# Mutating an antibody Fv against tapeworm profilin

The surface we will be looking at belongs to profilin from Cyclophyllidea, an order of tapeworms. Our antibody covered the protein's N-terminal and C-terminal helices, both tips of the chain and a nearby loop.

Here is the target: MSWNEIVESILKYNGASCACLAGIDGNIWASSPDFKPTQAEILKMIKVASGTEAESFTVNGKKVITVKCGDNELSATGNDYAVDVRVLKTMVIITGNSKPKDIPGVNRLLATAGNAMAEHLSHSGY

And here is the starting Fv: VH: QVQLVQSGAEVKKPGASVKVSCKAFGYISTNDPLHWVRQAPGQGLEWVGWINPSFGFKNYAQKFQGRVTMTRDTSISTAYMELSRLRSDDTAVYYCARGVKRKKLSTIWGQGTMVTVSS VL: DIQMTQSPSSVSASVGDRVTIACRASESVDIHVNWYQQRPGKAPQLLIYAASTLASGVPSRFSGSGSGTDFTLTINSLQPEDFATYYCQQNNVFSGTFGGGTKLEIK

Predicted structure:
Amino acid sequence: MSWNEIVESILKYNGASCACLAGIDGNIWASSPDFKPTQAEILKMIKVASGTEAESFTVNGKKVITVKCGDNELSATGNDYAVDVRVLKTMVIITGNSKPKDIPGVNRLLATAGNAMAEHLSHSGY
Amino acid sequence: QVQLVQSGAEVKKPGASVKVSCKAFGYISTNDPLHWVRQAPGQGLEWVGWINPSFGFKNYAQKFQGRVTMTRDTSISTAYMELSRLRSDDTAVYYCARGVKRKKLSTIWGQGTMVTVSS
Amino acid sequence: DIQMTQSPSSVSASVGDRVTIACRASESVDIHVNWYQQRPGKAPQLLIYAASTLASGVPSRFSGSGSGTDFTLTINSLQPEDFATYYCQQNNVFSGTFGGGTKLEIK
Repeated sequence: MSWNEIVESILKYNGASCACLAGIDGNIWASSPDFKPTQAEILKMIKVASGTEAESFTVNGKKVITVKCGDNELSATGNDYAVDVRVLKTMVIITGNSKPKDIPGVNRLLATAGNAMAEHLSHSGY
Repeated sequence: QVQLVQSGAEVKKPGASVKVSCKAFGYISTNDPLHWVRQAPGQGLEWVGWINPSFGFKNYAQKFQGRVTMTRDTSISTAYMELSRLRSDDTAVYYCARGVKRKKLSTIWGQGTMVTVSS
Repeated sequence: DIQMTQSPSSVSASVGDRVTIACRASESVDIHVNWYQQRPGKAPQLLIYAASTLASGVPSRFSGSGSGTDFTLTINSLQPEDFATYYCQQNNVFSGTFGGGTKLEIK
């Protein structure tokens, strides 16, 4: 099993159309083909998830607005993306949708997928 | 507090199959992987594989591919490992295990199931 | 599969000693290495994960270090309960390969 296979499994959840797995250093381990946030964007998401307030930031070059952050969790949405971010000891899980306006309640769906994967990986030592 | 209780010891002949059960007591998440690890008498630990049905994941060590099947029955909180075409070097204690995290990670292990394969 | 080479296979030591156990991966595993303790007749227990993070309830005399291919477990000021077998494990989602183990015995 590879990190790419872990990304593919996230995409099977309702509301998940893109995903990125990265180290806590912001280096991508695997991502869906059209979703490659920069290292700077990933490090920013980690910082906001930790509780550092930011009203907005970019994901894959597109603006998103913070919905909820803190305790190593971040939910954000914008015109081009909605994302759920989970920060673990060694890695970050970014679960997203590239057409968020098409799916009512998309951030709740992304949180379900993000929480499930965060439990799997954190309980495996990540 | 979660506990894992495994089925009792088994004695099998070469060529047979064995199915070991691992029942969870207490609250557990369906998202957590359950690992199987074995230990032959006087030997080290050997990873057999893991299962997480919430994602449809199974991953077996290469040497067990084609001989091992891992399943789970969520209605009775029980996981199973079945090993087929047994041979004498499959004699071992078989453990189920999973991680649990509050702030820091810990592991919960079953008591082990001795499987003896003898002609 | 990633091979984990653990050394020494055994060590003899006294209460109060400092012991270091080494583990080498056949290819880089970043920091994804766990350490386990197994007392005679018992199931293994997690000591360290992510190379250096103490598991829940583990005393501070245990420490881990390393990244890439070379990892160590250090036990400072051995206690009677520390005489056991220790295993490293690479913790990649692809496999959970264990080292061969290190038996720590009373001198």

Every structure here was computed, so take each effect on binding as a prediction rather than a measurement. Numbering is sequential along each chain; antibody residues carry VH or VL, and unprefixed residues are profilin's. A script chose the mutations, applying each round to the current lead, the best design up to then.

## Round 1: VH D32A + VH F55L

In CDR-H1, VH D32 hydrogen-bonded to H123 but sat near the similarly negative E119. In CDR-H2, VH F55 lay across S9, Y13, A116 and M117.

The pair was predicted to enhance affinity and became the current lead. The alanine still touched H123, while the leucine kept only Y13. Relief of charge repulsion is a plausible reason, though neither mutation was tried alone.

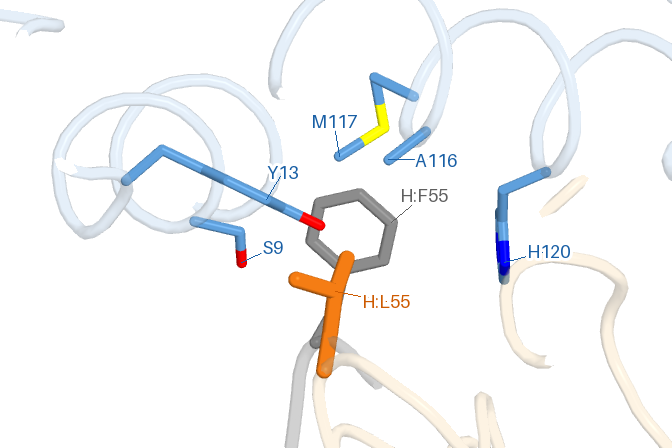
VH F55L is shown beside S9, Y13, A116 and M117, with the old side chain gray, the new one orange and target residues blue. Dashes in these pictures mark polar contacts in a single prediction; the text counts only contacts that most of the models share.

## Round 2: VH N31G + VL F94W

VH N31 touched A116 and hydrogen-bonded to E119, while VL F94, in CDR-L3, covered M1, S2 and W3.

This binder was a weaker predicted hit than the current lead, and was dropped. Glycine gave up the hydrogen bond, and tryptophan traded S2 and W3 for I6, H120 and L121. Either loss could have mattered.

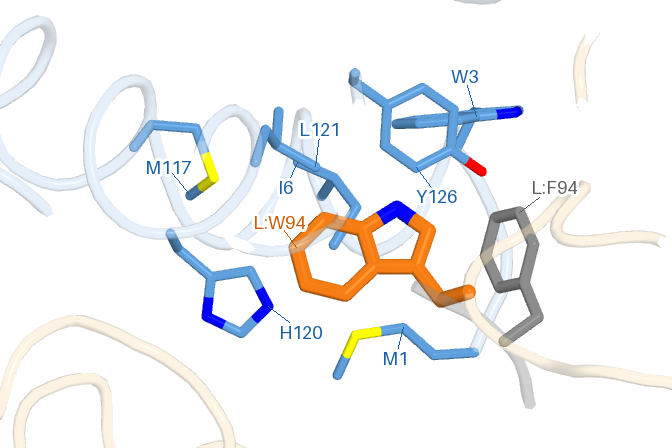
VL F94W is shown with M1, W3, I6, H120 and L121.

## Round 3: VH L105R + VL V93I

VH L105, in CDR-H3, leaned against H123, and VL V93 sat among W3, L121 and Y126.

The variant was one to drop, with worse modelled binding. Yet arginine added a hydrogen bond to the S122 backbone, and isoleucine reached further, to I6 and H120. The contacts don't explain this result.

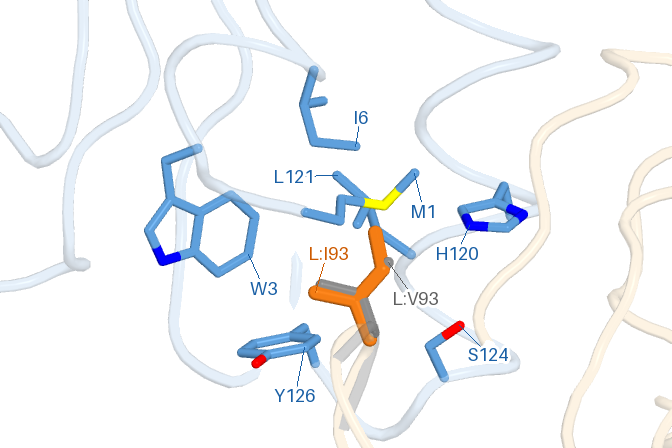
VL V93I is shown among W3, I6, H120, L121 and Y126.

## Round 4: VH A32R + VH S54I

VH A32 rested against H123, while VH S54, in CDR-H2, only brushed Y13.

By the model's reckoning, this was a far weaker binder, and the current lead stayed. The complex could not be placed reliably, so we have no new contacts to read. Crowding by the larger side chains is only a guess.

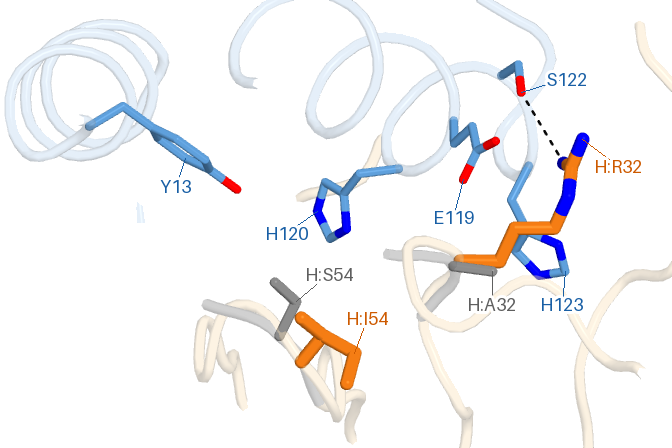
VH A32R + VH S54I is shown with Y13, E119 and H123.

## Round 5: VH L55V + VH G99Y + VL N91D

VH L55 touched Y13, VH G99 in CDR-H3 grazed H123, and VL N91 in CDR-L3 lay against S124.

Predicted affinity seemed about the same, so the current lead was retained. Valine met K12 and Y13, tyrosine met H123, and aspartate hydrogen-bonded to S124. But VH A32 and VH P33 left H123, and VH N52 lost its bond to H120. Gains and losses may have cancelled.

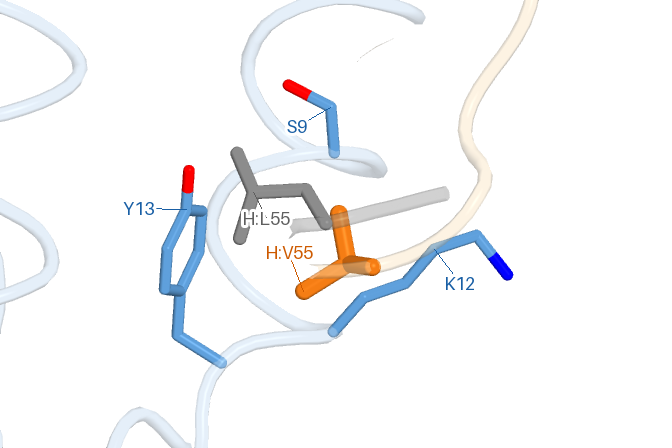
VH L55V is shown near S9, K12 and Y13, with the old binder laid onto the new pose.

## Round 6: VL N92S

Here we have a single mutation in CDR-L3, where VL N92 lay against Y126.

Computed binding was enhanced, giving a new current lead. Serine kept that contact, and backbone hydrogen bonds appeared from VL V93 to Y126 and from VH N31 to H120. The smaller side chain perhaps let the loop settle against profilin's C-terminus.

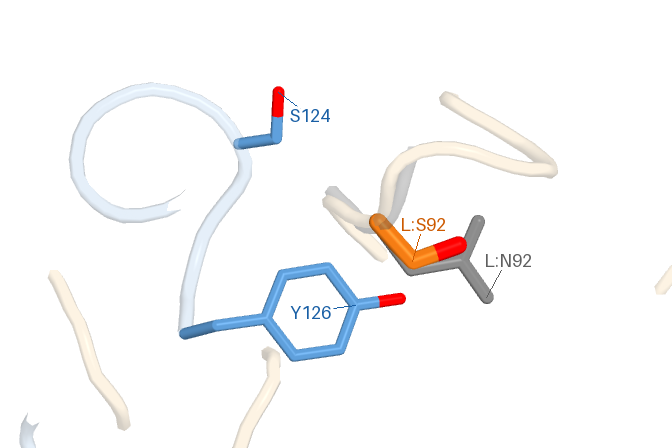
VL N92S is shown beside S124 and Y126.

## Round 7: VL T53D + VL N91Y

VL T53, in CDR-L2, hydrogen-bonded to K89. VL N91 by now only skimmed H123, S124 and G125.

The variant was classed as affinity-enhancing in the prediction, and both mutations went forward. Aspartate formed a salt bridge with K89, while tyrosine lay along G125 and Y126, making hydrogen bonds that involved backbone atoms. An acid suits a lysine, but either mutation could have supplied the gain.

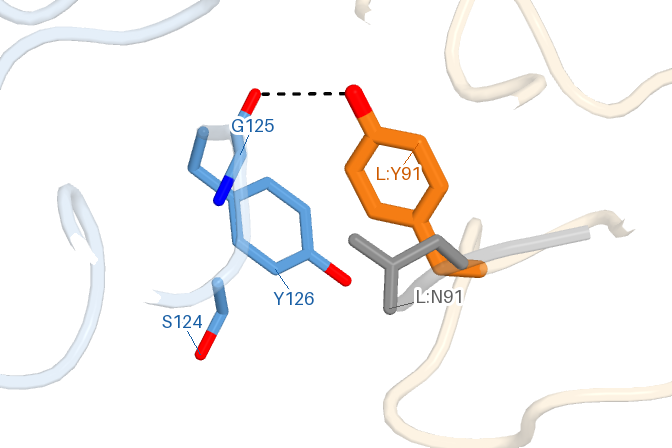
VL N91Y is shown with S124, G125 and Y126, with the old binder superimposed on the new pose.

## Round 8: VH F57L + VH K58R + VL Y91N

In CDR-H2, VH F57 spanned M1, I6, S9, M117 and H120, and VH K58 scarcely reached M1. The third mutation undid the tyrosine we just saw against G125 and Y126.

This binder was a stronger predicted hit and took over as the current lead. Leucine kept only M1 and S9, and the arginine and asparagine made marginal contact. Elsewhere, VH N31 regained A116, VH P33 regained H123, and the VH S54 backbone bonded to Y13. Since the mutated sites themselves gained nothing, a better fit of their neighbours may be the explanation.

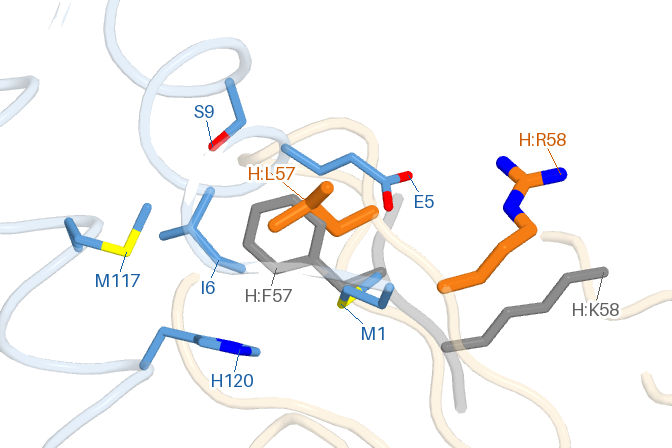
VH F57L + VH K58R is shown with M1, I6, S9, M117 and H120.

## Round 9: VH N59I + VH K101N + VL D53A

VH N59 touched M1, VH K101 in CDR-H3 grazed S122 and H123, and VL D53 held the salt bridge to K89.

The variant was dropped, with far worse expected binding. Isoleucine stayed on M1 and asparagine gained hydrogen bonds to S122 and H123, but alanine hardly reached K89. The lost salt bridge is my main suspect, although it was not isolated.

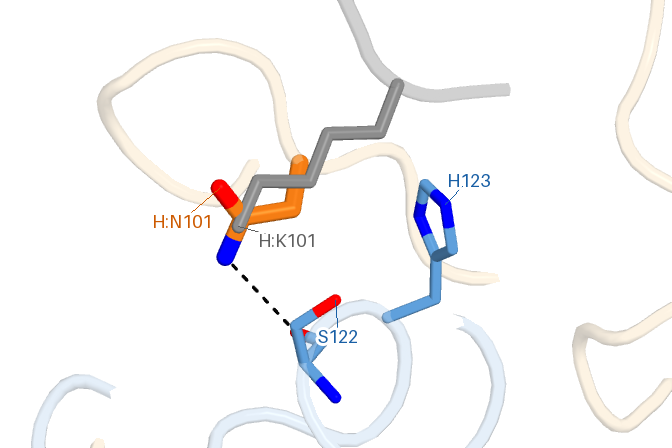
VH K101N is shown beside S122 and H123.

## Round 10: VH L55A

At this point VH L55 bridged the two helices, touching Y13, A116, M117 and H120.

The model judged the alanine variant a weaker binder, so leucine stayed. Alanine made only glancing contact with S9, Y13 and M117. A methyl group was probably too short to cover this largely hydrophobic patch.

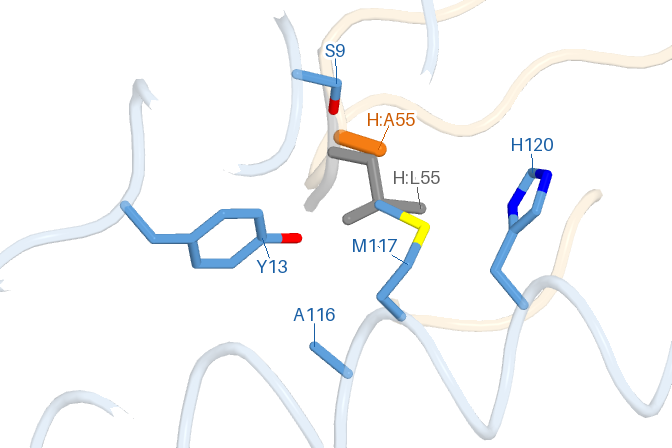
VH L55A is shown with S9, Y13, A116, M117 and H120.

## Round 11: VL N91K + VL S92Y

Both CDR-L3 residues sat lightly on the target, VL N91 by H123 and S124, and VL S92 by S124 and Y126.

Predicted affinity appeared far lower, and the pair was set aside. Lysine bonded to the H123 backbone and tyrosine merely brushed Y126, while VL H32 in CDR-L1 lost its hold on S124 and G125. The added bulk may have disturbed the fit around profilin's tail.

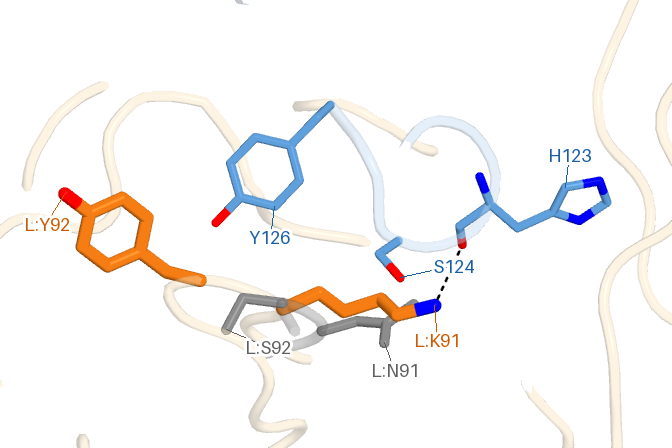
VL N91K + VL S92Y is shown near H123, S124 and Y126.

## Round 12: VH L55F + VL F94L

Here VH L55, on Y13, A116, M117 and H120, returned to phenylalanine, while VL F94, on M1, S2 and W3, became leucine.

Modelled binding was diminished, and neither was kept. Phenylalanine retained its patch and added S9, but the new leucine left the N-terminus for H120, L121 and Y126. That departure echoed round 2 and may explain the loss, though VH S54 also lost its bond to Y13.

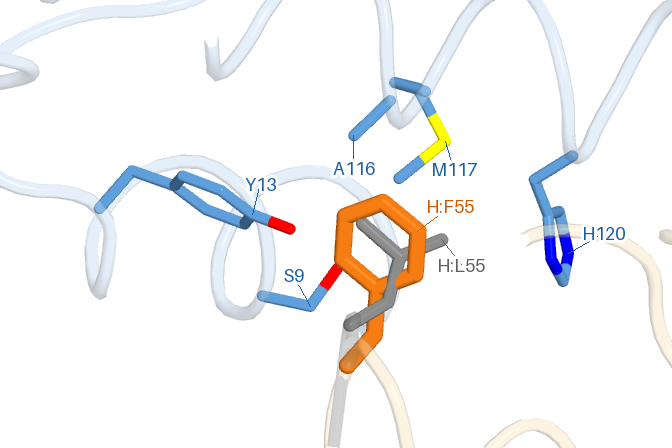
VH L55F is shown among S9, Y13, A116, M117 and H120.

## Round 13: VH P33K + VL F94N

VH P33, in CDR-H1, nestled against H120 and H123, and VL F94 covered M1, S2 and W3.

The variant was predicted to lower affinity and went no further. Lysine kept H120 and bonded to S124 but left H123, while asparagine only grazed M1. Putting polar side chains in place of nonpolar rings likely cost useful packing.

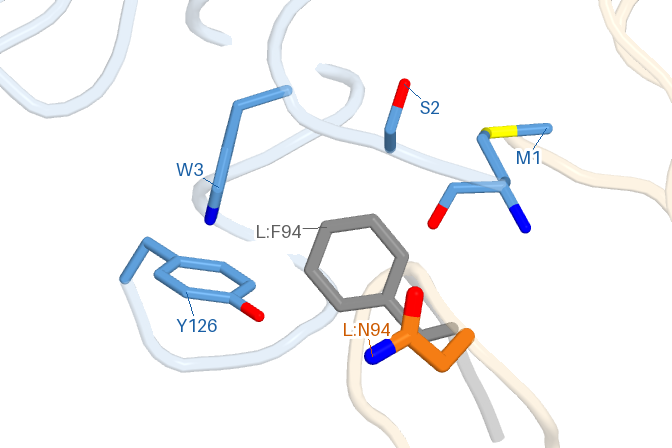
VL F94N is shown with M1, S2, W3 and Y126.

## Round 14: VH W50S + VH N59M

In CDR-H2, VH W50 lay against both M1 and H120, with VH N59 also on M1.

This was a far weaker predicted hit, leaving the current lead in place. Serine made no lasting contact, methionine only skimmed S2 and E5, and VH L57 lost M1 too. The cradle around profilin's first residue seems to have come apart.

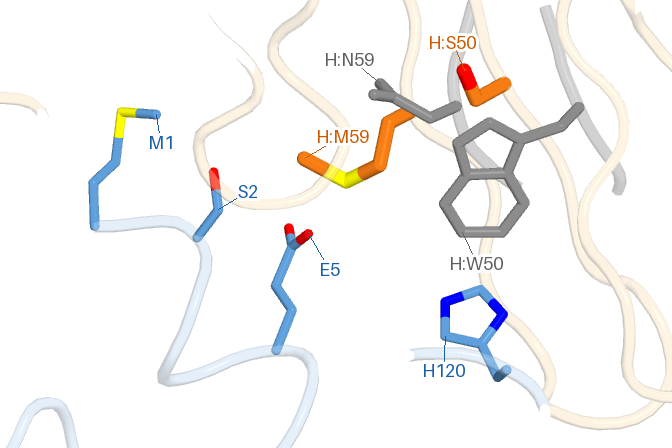
VH W50S + VH N59M is shown with M1, S2, E5 and H120.

## Round 15: VH G99S + VL S92N

VH G99 just reached H123, and VL S92 lightly touched S124 and Y126.

The variant bound worse in the model and was discarded. The new serine hydrogen-bonded to H123 and the asparagine grazed Y126, but VH P33 lost H123 and VL H32 lost G125. Undoing round 6 plausibly contributed.

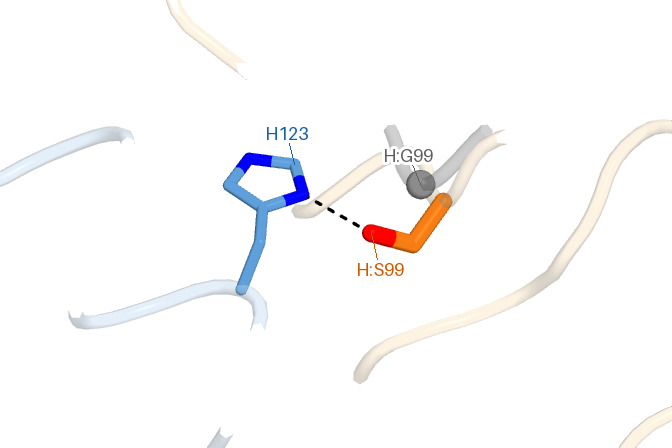
VH G99S is shown beside H123.

## Round 16: VH P33F + VL V93S

VH P33 sat against H120 and H123, while VL V93 touched W3 and Y126, at opposite ends of profilin's chain.

By the model's estimate, this was a far weaker binder, and it was not kept. Phenylalanine held only H120, serine lost W3 and scarcely met Y126, and VH N31 came away from A116 and E119. The large ring may have displaced CDR-H1 while serine removed a hydrophobic contact.

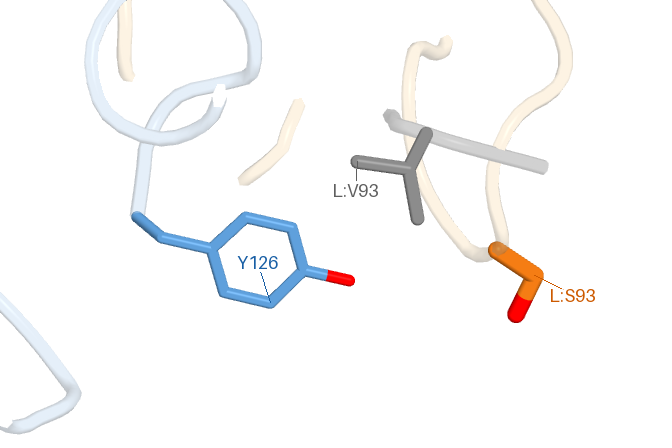
VL V93S is shown near Y126, with the old binder laid onto the new pose.

## VH D32A + VH F55L + VH F57L + VH K58R + VL T53D + VL N92S

The best design overall was the one from round 8. It carried these six mutations and was predicted to bind far better than the start, with a confidently modelled interface.

Here is its sequence: VH: QVQLVQSGAEVKKPGASVKVSCKAFGYISTNAPLHWVRQAPGQGLEWVGWINPSLGLRNYAQKFQGRVTMTRDTSISTAYMELSRLRSDDTAVYYCARGVKRKKLSTIWGQGTMVTVSS VL: DIQMTQSPSSVSASVGDRVTIACRASESVDIHVNWYQQRPGKAPQLLIYAASDLASGVPSRFSGSGSGTDFTLTINSLQPEDFATYYCQQNSVFSGTFGGGTKLEIK

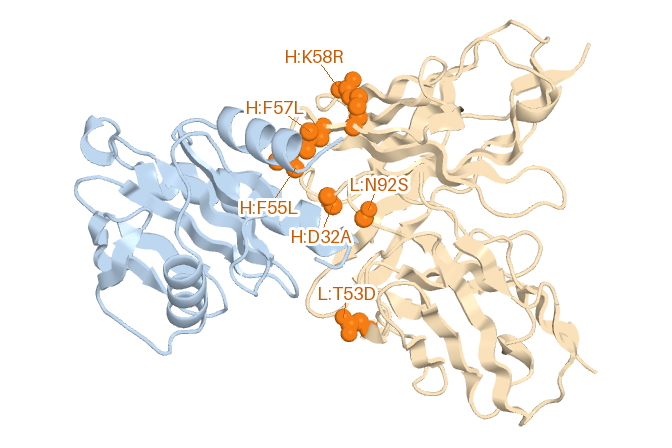
The whole final complex is shown with profilin pale blue, the Fv pale orange and the side chains that differ from the start as orange spheres.

So what does this target want? The predictions favored a largely nonpolar cover over its N-terminus, with aromatics at VH W50 and VL F94, and VL V93 joining W3 to Y126. Along the helices, they favored compact VH P33 against H120 and H123, hydrogen bonds from VH N31 to E119 and VH N52 to H120, and medium-sized hydrophobics at VH 55 and VH 57. For charge, they favored an acid at VL 53 facing K89 and a small neutral residue at VH 32 near E119.

Only two preferences were isolated: leucine over alanine at VH 55, and serine over asparagine at VL 92. The rest are inferred from contacts and combined mutations. With that caution, the predictions argued against stripping the cover from M1 and W3, against bulk at VH 32, VH 33 or VL 92, and against trusting an extra hydrogen bond to improve a design, since several variants gained one and still ranked lower.